# Designing a minibinder against a barstar domain protein

The target is a barstar (barnase inhibitor) domain-containing protein from Azonexus hydrophilus.

Target sequence: MADITVDVKKCQKTTDLLHHLGEALNFPDWYGANFDALFDCLCEASEPSCILLSGLANFATRQPQDFAILLEVLHAACAARAEAEAPLTILIDTPAANVAPWPDA

Starting binder: SEEKAKEIFKNLAKVIEEKYKSAEDLEKSYKQNQPFFRIRFLVKIMEIIAKDDEELKEKLEEFKELLRELEDFEEIYEKLKELIKIFKKKVNQ

Co-folded model of the target and the binder:
Amino acid sequence: MADITVDVKKCQKTTDLLHHLGEALNFPDWYGANFDALFDCLCEASEPSCILLSGLANFATRQPQDFAILLEVLHAACAARAEAEAPLTILIDTPAANVAPWPDA
Amino acid sequence: SEEKAKEIFKNLAKVIEEKYKSAEDLEKSYKQNQPFFRIRFLVKIMEIIAKDDEELKEKLEEFKELLRELEDFEEIYEKLKELIKIFKKKVNQ
Repeated sequence: MADITVDVKKCQKTTDLLHHLGEALNFPDWYGANFDALFDCLCEASEPSCILLSGLANFATRQPQDFAILLEVLHAACAARAEAEAPLTILIDTPAANVAPWPDA
Repeated sequence: SEEKAKEIFKNLAKVIEEKYKSAEDLEKSYKQNQPFFRIRFLVKIMEIIAKDDEELKEKLEEFKELLRELEDFEEIYEKLKELIKIFKKKVNQ
């Protein structure tokens, strides 16, 4: 059960996606709509704990390299929060490409 | 858990060391607008590992300030190397 659903099907540019995420997730005013800020804000937020991102197929098609980076950021934020005992779950409705967010050891 | 954090540290440090072999690698990434979230992630993992070590926590806070400013890439790189070395030793104890 998702605490919030963020519909991103109209976000075709990376900057549009990052701005929309900041607005939908109520990120602080210092959020500059970049991947580093996204990582920081996801790690520092206490709510919500479960997010559904719907409609990523268009972004993934239009911005395949940035889609891979996005998946890495989301995975890293979830992993960091799991190890800090403040879990975040992020669900996507797009089959992930075979992307390695960081090298498998 | 602390055991999982140590495993993540080992894998992540390896990735970061391979990606950034000099201060010039950091500066080039910055000028090309490439993100540094992997280094920020490493710091988060280090904070978990060092939660009871006040000296290391202070070193991590100093490093986080350097990462906020992103001005002196030689100092950032040298501090990154130092921290990775210290934490490799700590994780292997």

All structures and binding outcomes here are computed predictions, not experimental measurements.

## Helix 3 and its neighbors

Step 1 makes R38K and K44R in the binder's helix 3. R38 forms a salt bridge with target E72, while K44 rests against target F39 and C43. Should the binder carry both replacements, its affinity is predicted to rise, so this becomes the running best. K38 keeps the bridge, and R44 keeps the packing while adding salt bridges to target D40 and E44. Arginine's broad, charged tip probably suits that acidic patch, though neither replacement is tested alone.

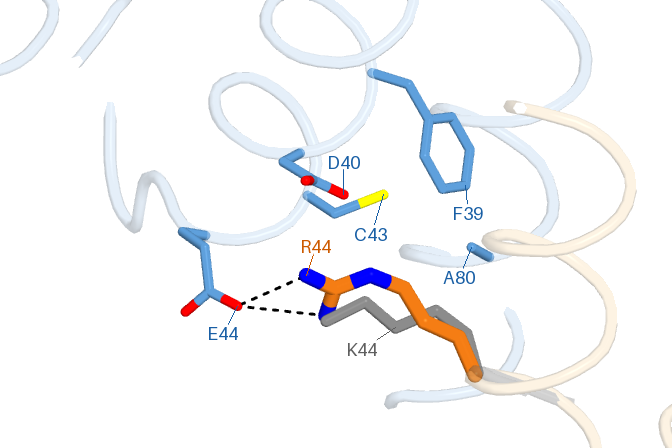
K44R beside target F39, D40, C43 and E44, with the old side chain gray, the new one orange and target residues blue. Only one of the repeated predictions is pictured each time, with dashes for its possible hydrogen bonds; the text goes by what most predictions agree on, which may be fewer bonds.

Step 2 tries I8F and K38Y. I8, in helix 1, touches target E83, and K38 pairs with target E72. The computed call: much worse. No reliable bound structure emerges, so lost charge pairing and crowding by the rings are only possible explanations.

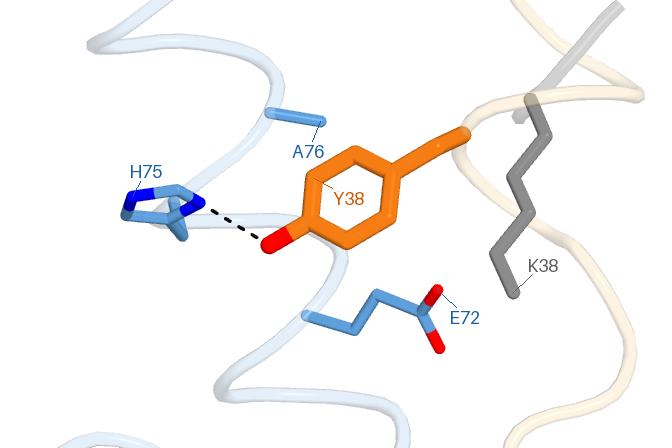
K38Y near target E72, H75 and A76.

Step 3 combines I8H with R44W, changing the contact with target E83 and the arginine that bridges target D40 and E44. Predicted binding is far worse than that of the running best. The binder cannot be placed with confidence. Tryptophan cannot form salt bridges, which may matter, but H8 could also contribute.

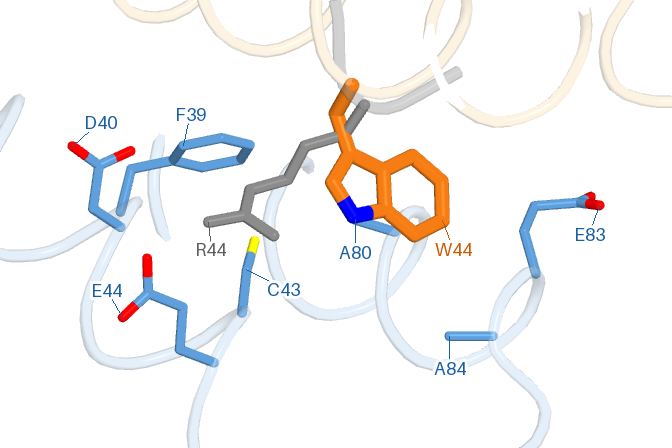
R44W among target F39, D40, C43 and E44.

## The nonpolar surface around target F39

Step 4 makes F37M and F41Y in helix 3. F37 lies against target F39, E72, V73 and A76, with a backbone hydrogen bond to D36; F41 covers target F39, A76, A79 and A80. Modelled engagement of the target persists about unchanged, and the pair is not kept.

Both new residues reach target W102 but leave A76. M37 also loses the hydrogen bond, and Y41 leaves target F39. Elsewhere, binder K4 and R40 gain bridges to target E83 and D36, respectively, and binder P35 meets target I69. Gains and losses may cancel.

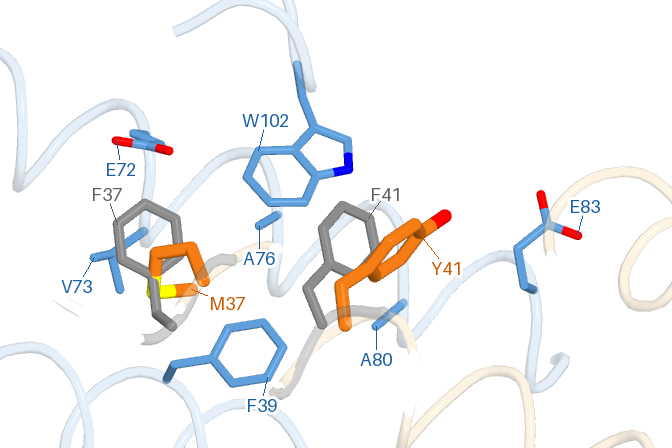
F37M and F41Y with target F39, V73, A76, A80 and W102.

Step 5 introduces F36N and F37K, where both phenylalanines make backbone hydrogen bonds to target D36. Placed in the running best, the pair shifts predicted binding very unfavorably. There is no dependable complex to inspect, but burying lysine's charge against target F39 and V73 would plausibly be costly.

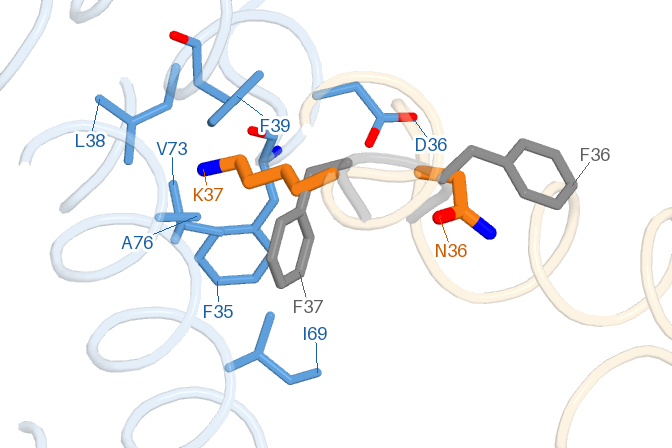
F36N and F37K laid onto the earlier design's pose, near target F35, D36, F39 and V73.

Step 6 pairs F41V with I48L. F41 sits on target F39 and nearby alanines, while I48, further along helix 3, touches target E83 and A84. With these replacements, modelled association seems to deteriorate sharply. The bound arrangement is uncertain. Valine may be too short to cover the alanines, and it is also a poorer helix former.

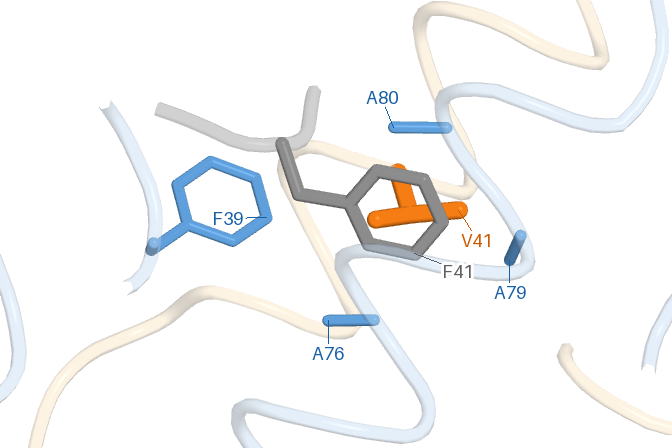
F41V opposite target F39, A76, A79 and A80.

## The binder's periphery and the target's alanine patch

Step 7 makes V15E in helix 1 and K79S in helix 5, where neither original residue contacts the target consistently. Should the binder carry them, its affinity is expected to fall. S79 makes no steady contact, but E15 sits near target E72, suggesting charge repulsion. Binder I8 and I45 also lose their packing against target E83, as does binder R40 against target D36.

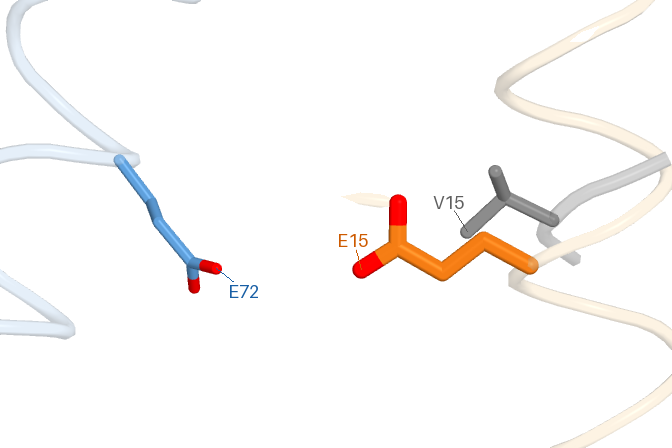
V15E near target E72.

Step 8 tries F41L and I48M, replacing the ring over the target's alanines and the isoleucine beside target E83 and A84. The predicted call: far worse. The new contacts cannot be read reliably. Leucine is nonpolar and comfortable in helices, so those traits may be insufficient at position 41, although M48 could share the blame.

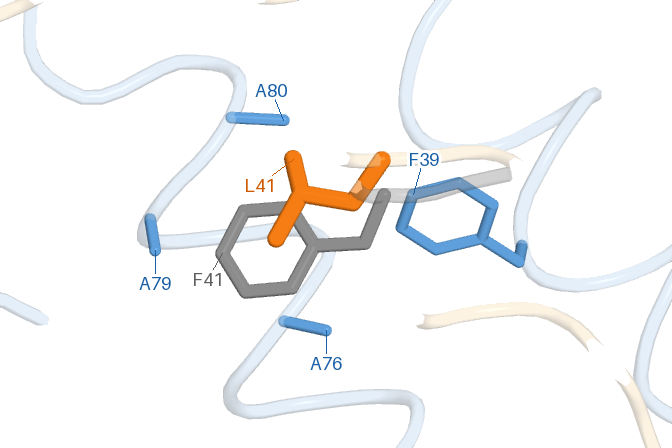
F41L facing target F39, A76, A79 and A80.

Step 9 combines S1N with F41Y. S1, at the binder's N-terminus, only grazes target E83, while F41 covers the alanine patch. Computed binding is worse than that of the running best. N1 forms a backbone-to-backbone hydrogen bond with target E83, and Y41 retains target F39, A76 and A80 but loses A79. Its hydroxyl may fit this nonpolar surface poorly, a cost that M37 could have offset in step 4.

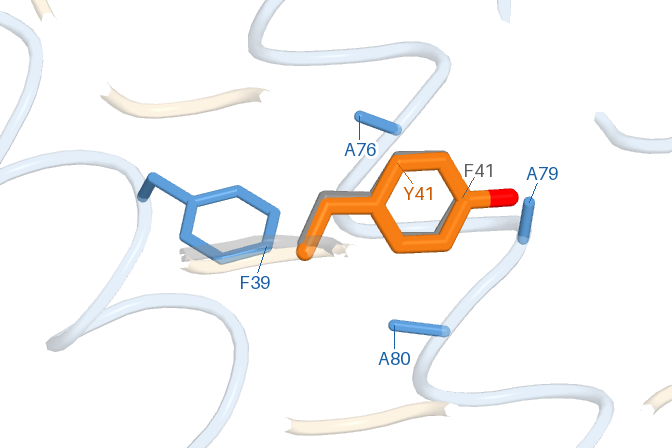
F41Y against target F39, A76, A79 and A80.

## Helix 3 and the loop leading into it

Step 10 makes N33G and F37L. N33 is a loop residue without a lasting target contact; F37 touches target F39, E72, V73 and A76 and bonds to D36 through the backbone. Predicted engagement intensifies greatly, and this variant becomes the running best.

G33 brushes target I69. L37 exchanges target A76 for W102 and gives up the hydrogen bond. Binder K4, P35 and R40 gain the same contacts as in step 4, while the retained F41 now reaches target W102 and P103. Leucine may let the helix settle more snugly, and glycine may ease the loop's turn, but their contributions cannot be separated.

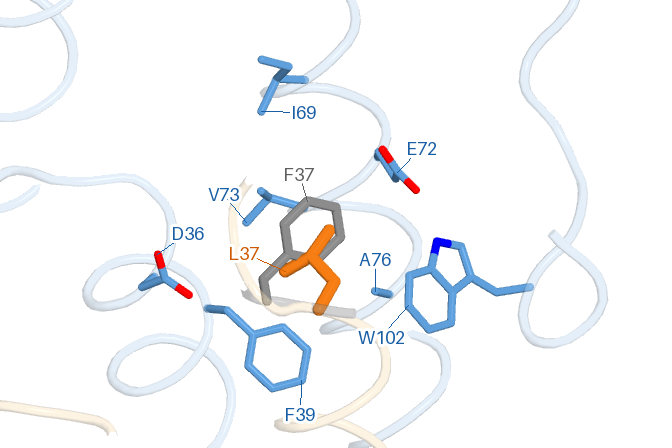
F37L among target F39, E72, V73, A76 and W102.

Step 11 tries F41E and R44K. F41 now contacts target F39, A79, A80, W102 and P103, while R44 lies along target F39, C43 and A80 and bridges to E44. Placed in the running best, the pair shifts computed binding strongly for the worse. The binder moves: E41 only skims target A76, K44 retains just target C43, and binder K4 and I8 lose target E83. A carboxylate probably suits this nonpolar patch badly, and lysine may add to the loss.

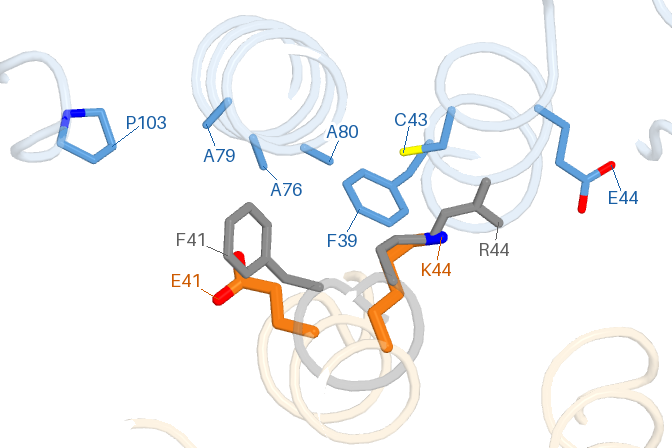
F41E and R44K with target F39, C43, E44, A76 and A80.

Step 12 restores starting residues with L37F and R44K. L37 touches target F39, E72, V73 and W102, and R44 spans target F39, C43, E44 and A80. With these reversions, predicted association seems to deteriorate greatly.

F37 regains its hydrogen bond and target A76 but loses W102. K44 keeps only target F39 and the E44 bridge. The bridge from binder K4 disappears, as does packing by P35 and K38, although binder S1 bonds to target E83 and binder K38 pairs with target E72. Since G33 remains, glycine alone appears unable to sustain the improvement.

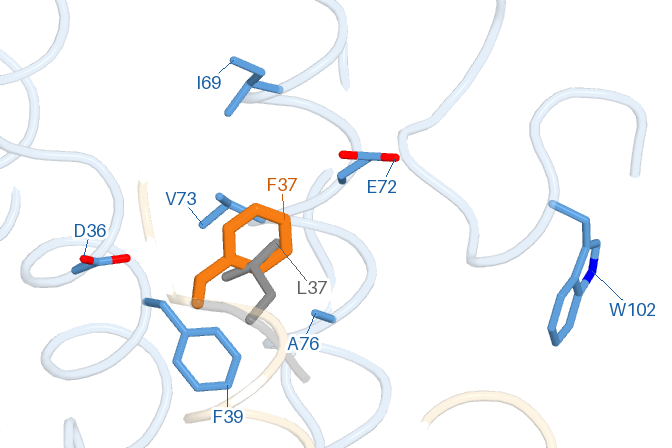
L37F beside target D36, F39, V73, A76 and W102.

Step 13 combines L37F and F41R, replacing residues that both touch target F39 and W102. Should the binder carry these, its predicted affinity falls steeply. No trustworthy placement results. The likely trouble is a charge on the nonpolar patch, compounded by losing leucine's fit.

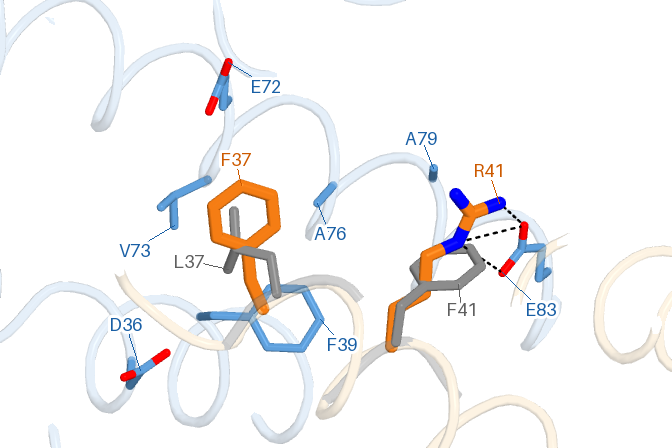
L37F and F41R near target F39, V73, A76, A79 and E83.

## The acidic edge at target D36, D40 and E44

Step 14 makes R40M and K64R. R40 lies against target F39 and bridges to D36 and D40, while K64, in helix 4, pairs with target E44. The modelled call: much worse. The complex is too uncertain to interpret. Removing the charge at binder position 40 is the more obvious suspect, since K64R conserves charge.

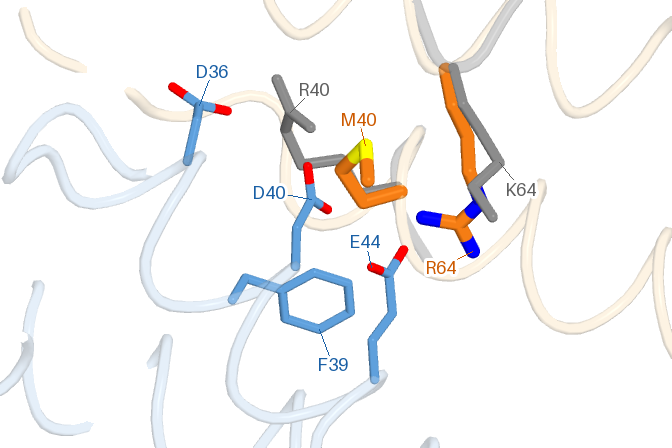
R40M and K64R overlaid on the earlier design's pose, with target D36, F39, D40 and E44.

Step 15 tries L37R and R40N, changing the leucine against target V73 and W102 and the arginine paired with target D36 and D40. Expected binding is far below that of the running best. No convincing bound structure is found. Arginine probably fits the nonpolar site poorly, while asparagine lacks the reach and charge to bridge the aspartates.

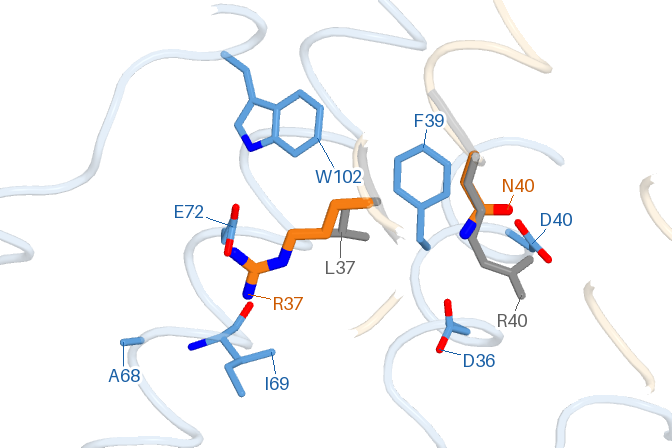
L37R and R40N superimposed on the earlier design's pose, near target D36, F39, D40, E72 and W102.

Step 16 pairs R44K with L70K. R44 packs along target F39, C43, E44 and A80, and L70, in a binder loop, touches target D36. Computed engagement wanes sharply. Yet K44 keeps most of the packing and the bridge to target E44, K70 adds a bridge to target D36, and binder L37 gains target A76. These contacts do not explain the loss.

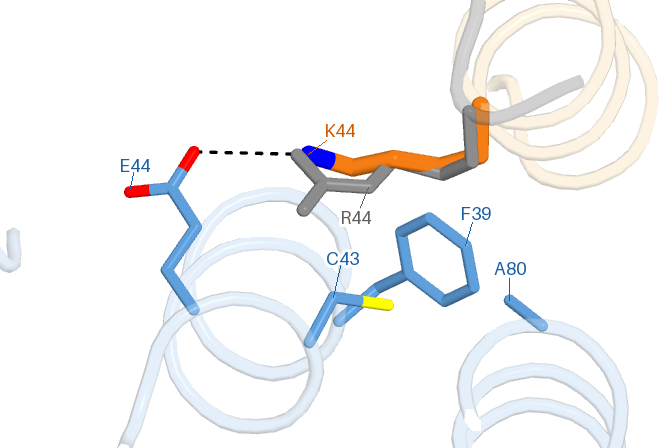
R44K alongside target F39, C43, E44 and A80.

## What this target wants

The overall best comes from step 10. It carries N33G, F37L, R38K and K44R, and is predicted to bind far better than the starting binder.

Final binder: SEEKAKEIFKNLAKVIEEKYKSAEDLEKSYKQGQPFLKIRFLVRIMEIIAKDDEELKEKLEEFKELLRELEDFEEIYEKLKELIKIFKKKVNQ

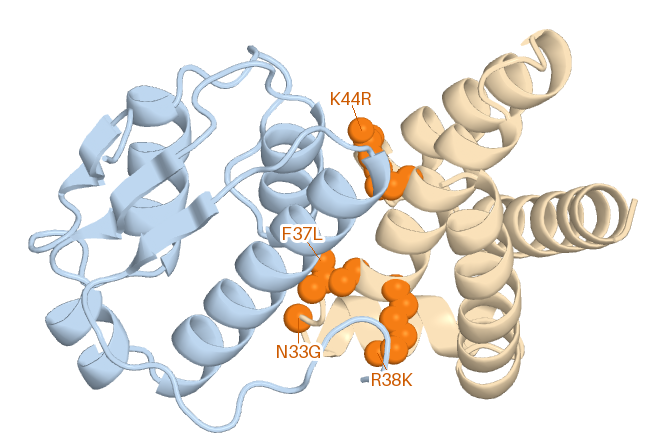
The final complex, with the target pale blue, the binder pale orange and side chains that differ from the start as orange spheres.

The predictions favor an interface carried by binder helix 3, with a nonpolar center and a positive edge. In the center, they favor leucine at binder position 37, against target F39, V73 and W102, together with glycine at 33 in the preceding loop. Phenylalanine is preferred at binder position 41, over target A79, A80 and W102. At the edge, they favor arginines at binder positions 40 and 44, whose long side chains pack against target F39 while reaching D36, D40 and E44. Binder K4, I8, I45 and I48 supply supporting contacts around target E83.

The predictions disfavor designs with a charge at binder position 37 or 41, a smaller aliphatic residue at 41, a substitute for arginine at 40 or 44, or an acid near target E72. Because every step changes a pair of residues, these preferences remain inferences. An added hydrogen bond or salt bridge does not by itself ensure better predicted binding, so judge it alongside the packing around it.